Interviewer: What surface does the binder cover?

Designer: A helix, the loop after it and a neighbouring patch near the C-terminus of the target, a bacterial Thoeris ThsB TIR-like domain-containing protein. The structures and binding effects here are computed, not measured, and may be mistaken.

Interviewer: The target sequence is: MAKPKIFVSFDFENDRSYKYTLNMWNANSNFEFTCNDKSPSEIQSWNIPTVKAVLSRKINEATHIVVIVGKEANKLHKDRMLIGYRNWQNFEVAKAKELGKHIIAVQLNSLYEYPEELKNCGAKRVYSFNHDDIVSAIRGW

The starting binder, an 80-residue minibinder, is: SLIEEAFKELKKEVKEEFKDDPKALAEALAFWKFFKLSAKQVWRSGKVKSEEEFVEKIEKYFAQYMEWKKEKAAKEKAAQ

Predicted structure:
Amino acid sequence: MAKPKIFVSFDFENDRSYKYTLNMWNANSNFEFTCNDKSPSEIQSWNIPTVKAVLSRKINEATHIVVIVGKEANKLHKDRMLIGYRNWQNFEVAKAKELGKHIIAVQLNSLYEYPEELKNCGAKRVYSFNHDDIVSAIRGW
Amino acid sequence: SLIEEAFKELKKEVKEEFKDDPKALAEALAFWKFFKLSAKQVWRSGKVKSEEEFVEKIEKYFAQYMEWKKEKAAKEKAAQ
């Protein structure tokens, strides 16, 4: 069986530490992780189409997307008109839906708003950053 | 254990790196504690096949955090 390939969607400013922890948790190398390689602050408006193409390719190569829902996961992005979605995490969710990828949403706090693209998409929902719950959600697909 | 020894050394690294930046030090120590508890969560499962390989992952991804944190702290100082 092919190893699950997980695209990790997270807010670079607030939630990067969760990416490092997910990678460390992969102790037996049962999963392959990828993510957006560029900080939002490094993305210039003229480069947005290239970044969208790169992210679309990475998401297309994945089997699953894990969406870290932090406090600013649905925050309005200044370049939303060029991105075509409210922010980068919403773009990534929308692309995963379009490409038929398995979606897991990890809500870090019950008060944190989900990216709006997660509405009615059939995502498996995990309500804390917990190793066994996240792995179970990945494997439950 | 190798894991406890690894985290002891990582804590020393954090303290040395950020000894002159109290904000960065506090944030890095908080991550160190979170990362250690998270590592123990996986280790307690009893399913980790190789402690040595797990320690390598602990060290690898903590190093990635430290590189990012050093860059972030430097940018915040330059912006002041």

What affinity change is expected from Gln41 to Met? This binder helix 2 residue hydrogen-bonds to the target's His131 backbone.

Designer: None to speak of. Methionine finds no steady contact, and binder Ser38 loses its backbone bond to target Trp25. Those bonds seem to matter little in this pose. Gln41 stays.

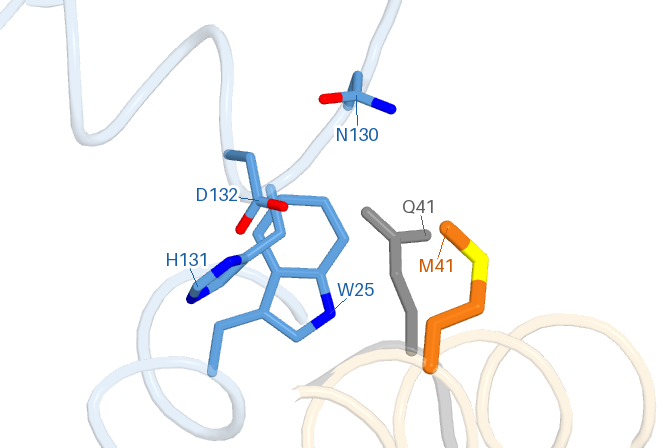
Gln41 to Met near Trp25 and His131, with the old side chain gray, the new one orange and target residues blue. Here and below, any dashes link polar atoms that lie close in one sampled model; the text follows the consensus of the predictions, so the two can differ.

Interviewer: Binder loop residue Lys49 touches target Asn28 and makes a backbone hydrogen bond with it. Is Lys49 to Ile stronger or weaker?

Designer: Stronger, in the prediction, and it becomes the working design. Isoleucine keeps both contacts. Binder Gln41 gains a hydrogen bond to target Asn130 and packing on Asp132, while Ser38 rearranges against target Trp25. The branched side chain may steady the loop.

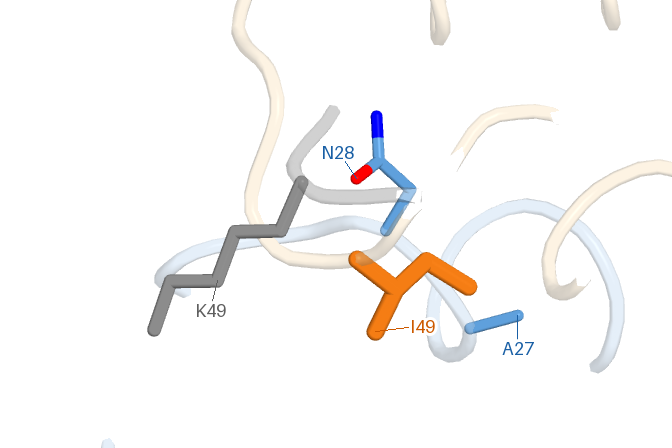
Lys49 to Ile by target Ala27 and Asn28, with the old binder laid onto the new pose.

Interviewer: Binder Trp68, in helix 3, rests on target Asp15, Arg16 and Tyr20. Would Trp68 to Tyr impair recognition?

Designer: No, predicted recognition stays steady. Tyrosine loses only Asp15, so a smaller ring appears sufficient. Trp68 remains.

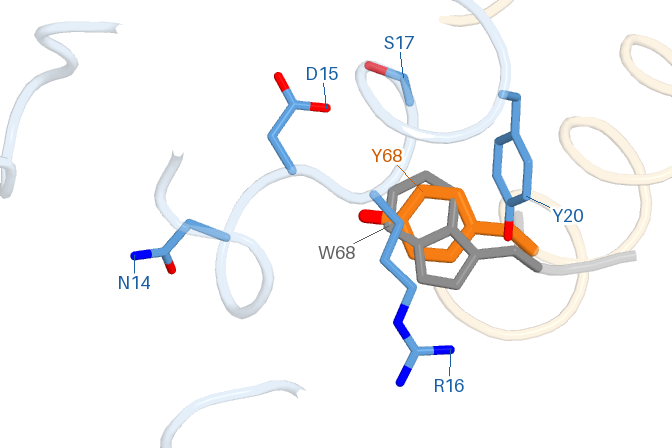
Trp68 to Tyr near target Asp15, Arg16 and Tyr20.

Interviewer: Binder Phe35 lies against target Thr21 and Met24, and Gly46 makes a backbone bond with target Asn28. How does affinity respond to Phe35 to Met with Gly46 to Glu?

Designer: It is expected to fall, so neither is kept. Met35 reaches only Met24, and Glu46 bonds to target Asn30 instead of Asn28. Binder Val42 also loses its backbone bond to Asn28. Either the missing ring or a less flexible loop could be responsible.

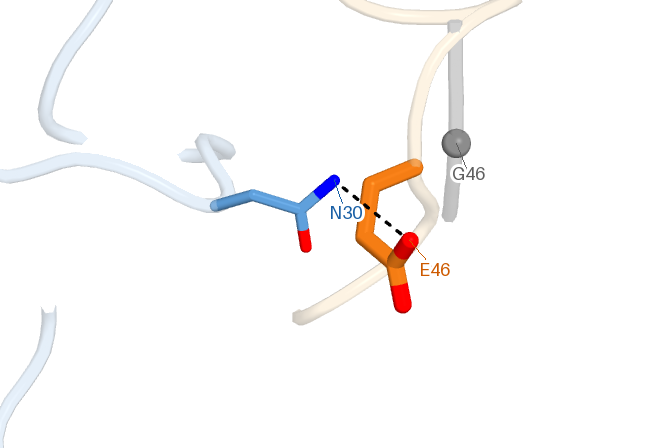
Gly46 to Glu beside target Asn30.

Interviewer: Stronger or weaker with Phe35 to Asp and Lys57 to Leu? The binder's ring covers target Thr21 and Met24; its lysine touches Ala27.

Designer: Far weaker, as modelled, and both are dropped. Asp35 hydrogen-bonds to Thr21 but leaves Met24, Leu57 only grazes Ala27, and several contacts with target Asn28 vanish. Burying a charge beside methionine is probably costly, though the changes aren't separated.

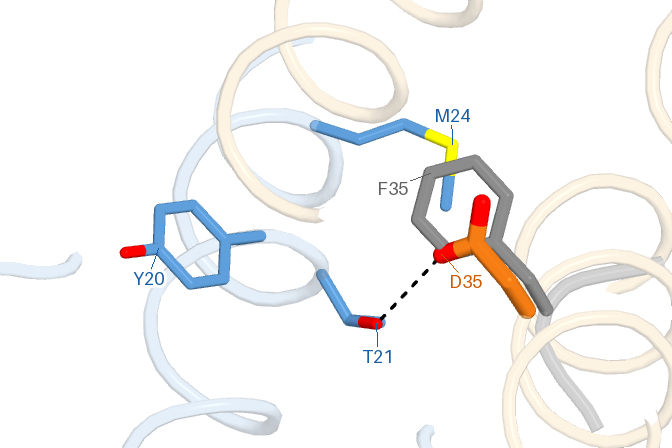
Phe35 to Asp near target Tyr20, Thr21 and Met24.

Interviewer: Binder Tyr61 sits against target Asn23 and Met24. True or false: Tyr61 to Ala impairs recognition.

Designer: False; computed recognition holds steady. Alanine just brushes target Tyr20 and Met24, and some Asn28 contacts go. However, binder Val42 now reaches Met24 and Gln64 bonds to Asn23, which may compensate. Tyr61 stays.

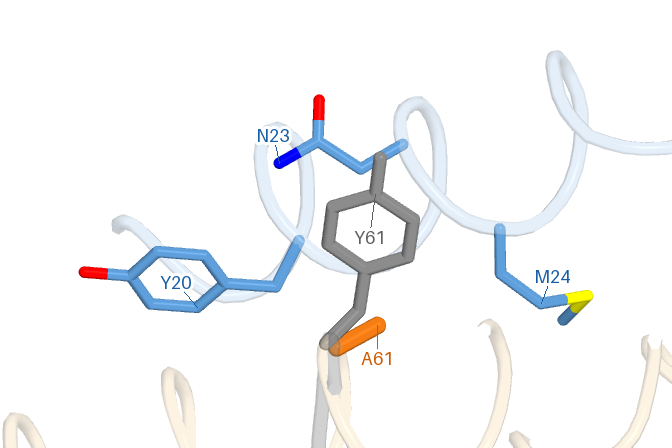
Tyr61 to Ala near target Tyr20, Asn23 and Met24.

Interviewer: Binder Phe54 touches target Met24, Ala27 and Asn28. What happens to affinity with Phe54 to Ala plus Tyr61 to Lys, over Asn23 and Met24?

Designer: A large predicted decrease, so the pair is discarded. The binder has no reliable placement. Losing two rings around Met24 while adding a charge could disrupt the interface or the binder's fold.

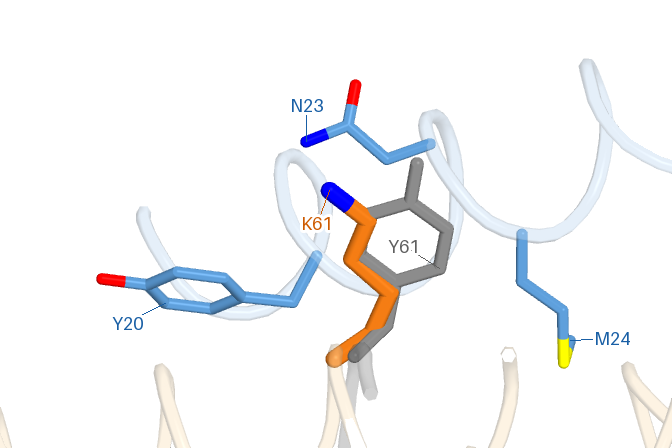
Tyr61 to Lys near target Tyr20, Asn23 and Met24.

Interviewer: Binder Tyr65 leans on target Ser17 and Tyr20. Stronger or weaker for Tyr65 to Trp?

Designer: About equal in the model. Tryptophan keeps both contacts and adds a hydrogen bond to Ser17, which perhaps only replaces one with water. It isn't adopted.

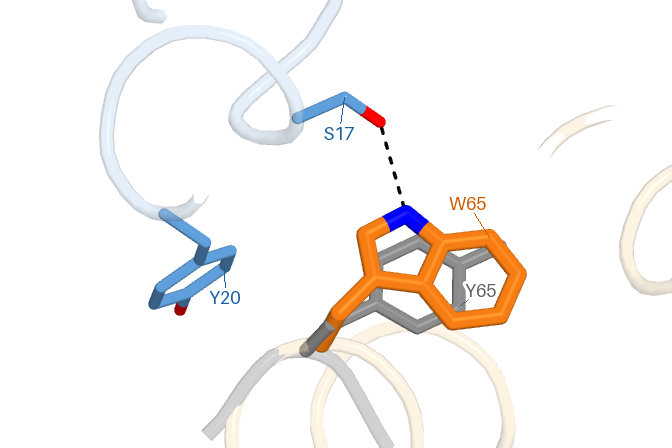
Tyr65 to Trp beside target Ser17 and Tyr20.

Interviewer: Binder Val48 and Ile49 both touch target Asn28 and make backbone bonds with it; Val48 also touches Ser29. Would Val48 to Leu with Ile49 to Val impair recognition?

Designer: No, recognition is predicted to improve, and this mutant becomes the working design. Those contacts persist, and Leu48 also reaches target Asn30. Its extra length may fit the target's loop better, although Val49 could contribute too.

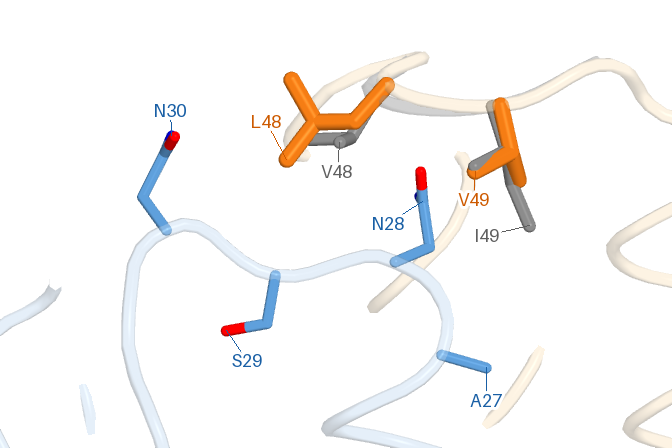
Val48 to Leu and Ile49 to Val along target Ala27 to Asn30.

Interviewer: Binder Trp43 lies on target Asn28. What is the expected affinity change for Trp43 to Tyr?

Designer: Hardly any. Tyrosine covers Asn28 too, so either ring seems adequate, even though binder Phe35 slips off target Thr21. Trp43 is retained.

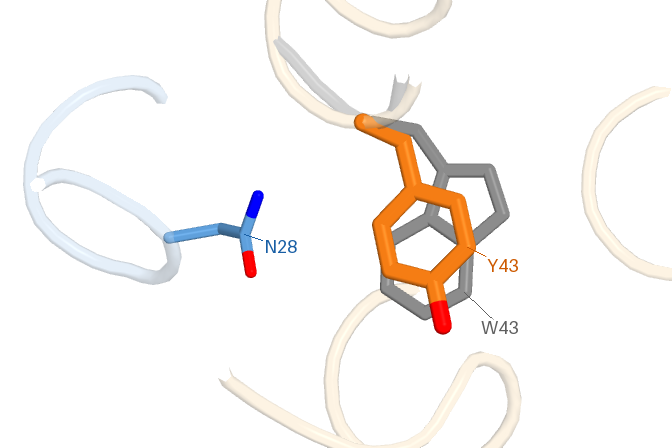
Trp43 to Tyr beside target Asn28.

Interviewer: Back to binder Tyr65, on target Ser17 and Tyr20. Is Tyr65 to Phe stronger or weaker?

Designer: Neither, by the prediction, so tyrosine stays. Both contacts survive without the hydroxyl. Three aromatics performing alike suggests the ring is what they offer.

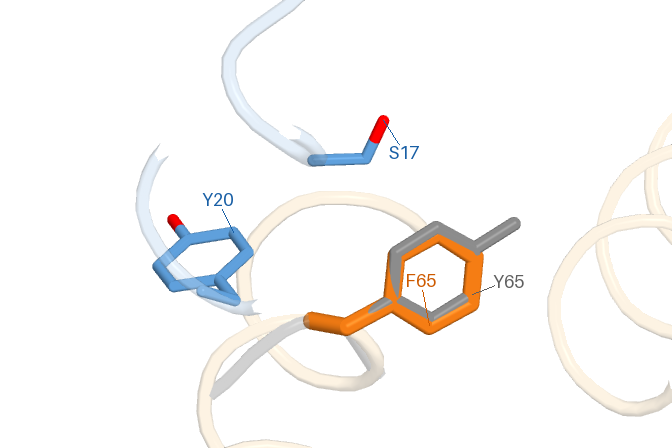
Tyr65 to Phe beside target Ser17 and Tyr20.

Interviewer: Binder Leu37 skims target Asn130, and Trp43 covers Asn28. Leu37 to Ser with Trp43 to Asn would impair recognition: true?

Designer: True, and severely in the model, so both are set aside. Neither new residue holds a contact. Binder Lys47 gains backbone bonds with target Ser29, but Val42 and Gly46 lose theirs with Asn28, and Gln41 loses Asn130. Two small polar replacements may leave helix 2 poorly supported.

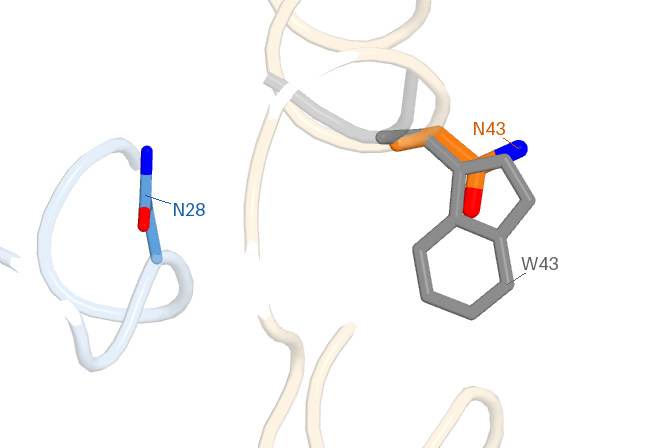
Trp43 to Asn beside target Asn28.

Interviewer: Binder Phe34 meets target Thr21 and Phe129. How does Phe34 to Gln affect affinity?

Designer: No real change is expected. Glutamine loses Thr21 but still lies against Phe129, so a ring appears optional here. Phe34 remains.

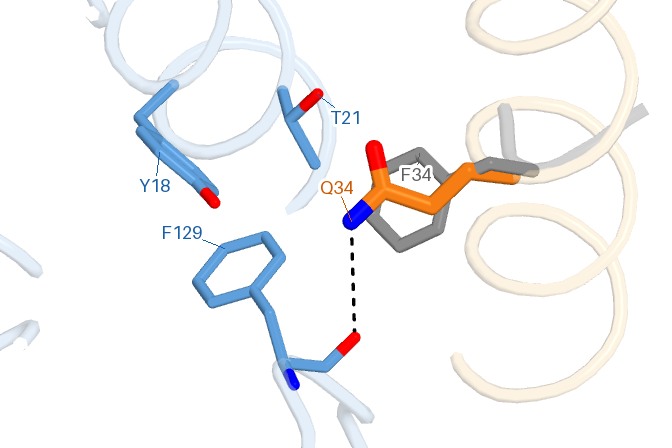
Phe34 to Gln near target Tyr18, Thr21 and Phe129.

Interviewer: Binder Ala39 touches target Met24, and Lys57 touches Ala27. Stronger or weaker with Ala39 to Arg and Lys57 to Arg?

Designer: Weaker, as computed, and neither is kept. Both arginines retain those partners, but binder Gln41 loses its Asn130 bond and Asp132 packing, and Trp43 leaves target Asn28. Arg39 may crowd the interface, though it isn't tested alone.

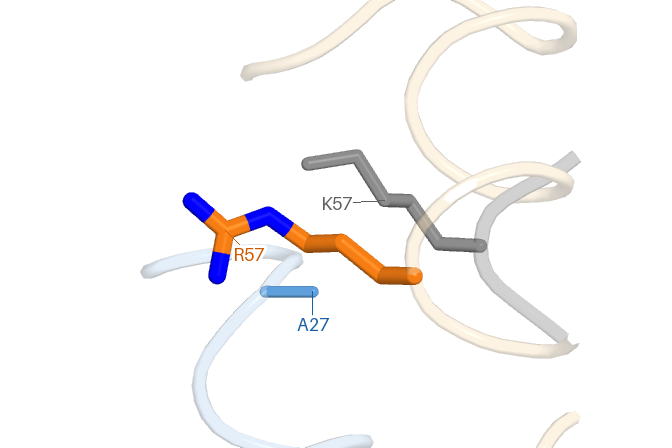
Lys57 to Arg beside target Ala27.

Interviewer: Binder Phe35 and Ala39 share target Met24, with Phe35 also on Thr21. Would Phe35 to Ala with Ala39 to Gly impair recognition?

Designer: Yes, the prediction says so, and both are dropped. Ala35 keeps only Met24, and Gly39 has no lasting contact. Binder Phe31 and Phe62 move onto Met24 as Phe54 leaves it. The pair probably opens a gap, and glycine may loosen the helix.

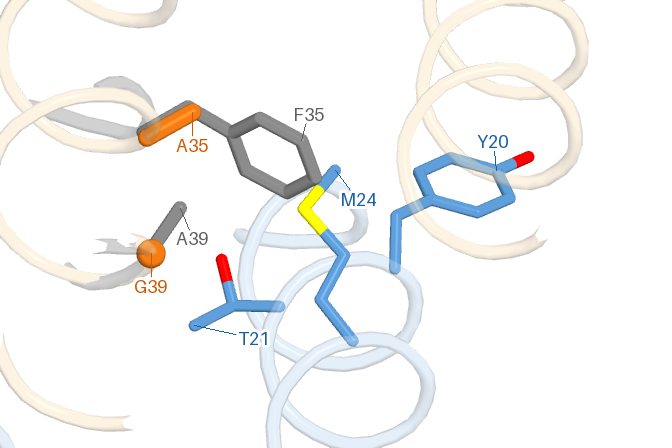
Phe35 to Ala and Ala39 to Gly near target Tyr20, Thr21 and Met24.

Interviewer: Binder Gln41 now bonds to target Asn130 and the His131 and Asp132 backbone, while Ile58 scarcely reaches Met24. What affinity change follows Gln41 to Trp with Ile58 to Phe?

Designer: A steep predicted drop, so neither is adopted. Trp41 trades those bonds for packing on target Trp25, His131 and Val135, and Phe58 presses on Met24. Binder Val42 loses its Asn28 bond and His131 contact. The added bulk may push helix 2 out of position.

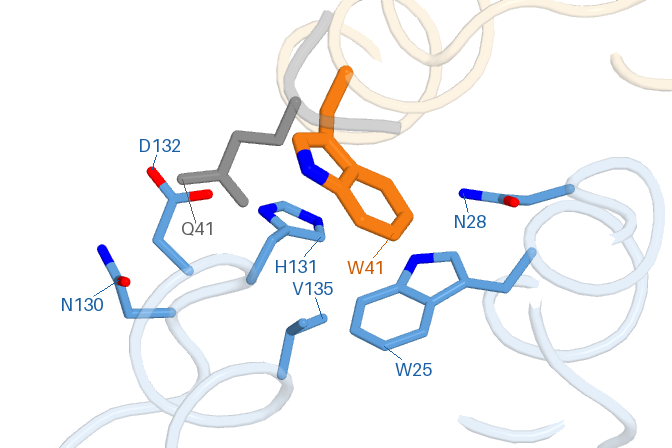
Gln41 to Trp among target Trp25, Asn130, His131, Asp132 and Val135.

Interviewer: Binder Phe31 touches target Ser17, and Tyr61 spans Tyr20, Asn23 and Met24. Stronger or weaker for Phe31 to Asn with Tyr61 to Arg?

Designer: Much weaker in the prediction, with no trustworthy pose, and both are discarded. Since alanine is tolerated at 61, the likelier cause is the added charge, the loss of Phe31, or removing two rings together.

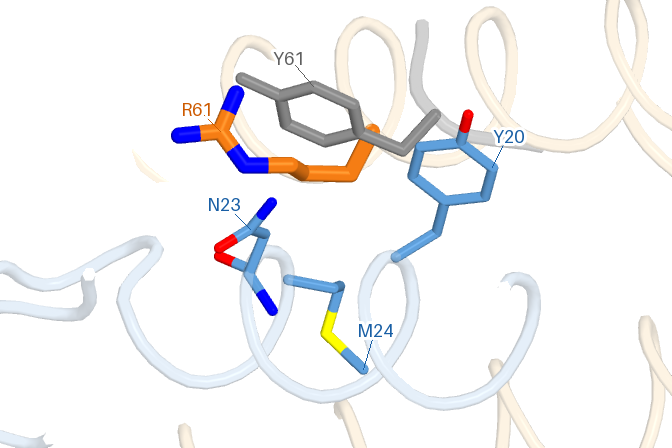
Tyr61 to Arg near target Tyr20, Asn23 and Met24.

Interviewer: Which design is best overall?

Designer: The one carrying Val48 to Leu and Lys49 to Val. It is predicted to bind far better than the start, with a confidently modelled interface.

Its sequence is: SLIEEAFKELKKEVKEEFKDDPKALAEALAFWKFFKLSAKQVWRSGKLVSEEEFVEKIEKYFAQYMEWKKEKAAKEKAAQ

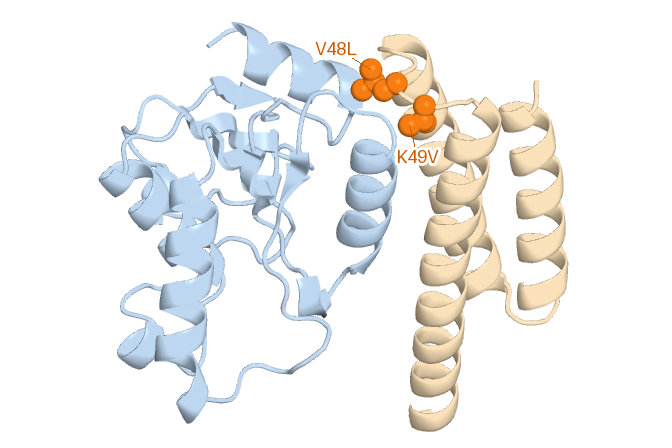
The final complex, target pale blue and binder pale orange, with side chains that differ from the start as orange spheres.

Interviewer: What does this target want from a binder?

Designer: The predictions favor wrapping target Asn28 with backbone hydrogen bonds from binder positions 42, 46, 48 and 49, using nonpolar side chains at 48 and 49, glycine at 46 and a ring at 43. Around target Met24, they favor nonpolar cover from Phe35, a small Ala39 and Phe54. Gln41 suits the target's Asn130 to Asp132 stretch, though methionine matches it in the starting design.

Binder positions 65 and 68 accept other aromatics, 34 accepts glutamine, and 61 accepts alanine. The predictions argue against charges near Met24, large rings at 41 and 58 together, and removing large nonpolar side chains in pairs. Those warnings all come from double mutants, so each residue's share remains uncertain.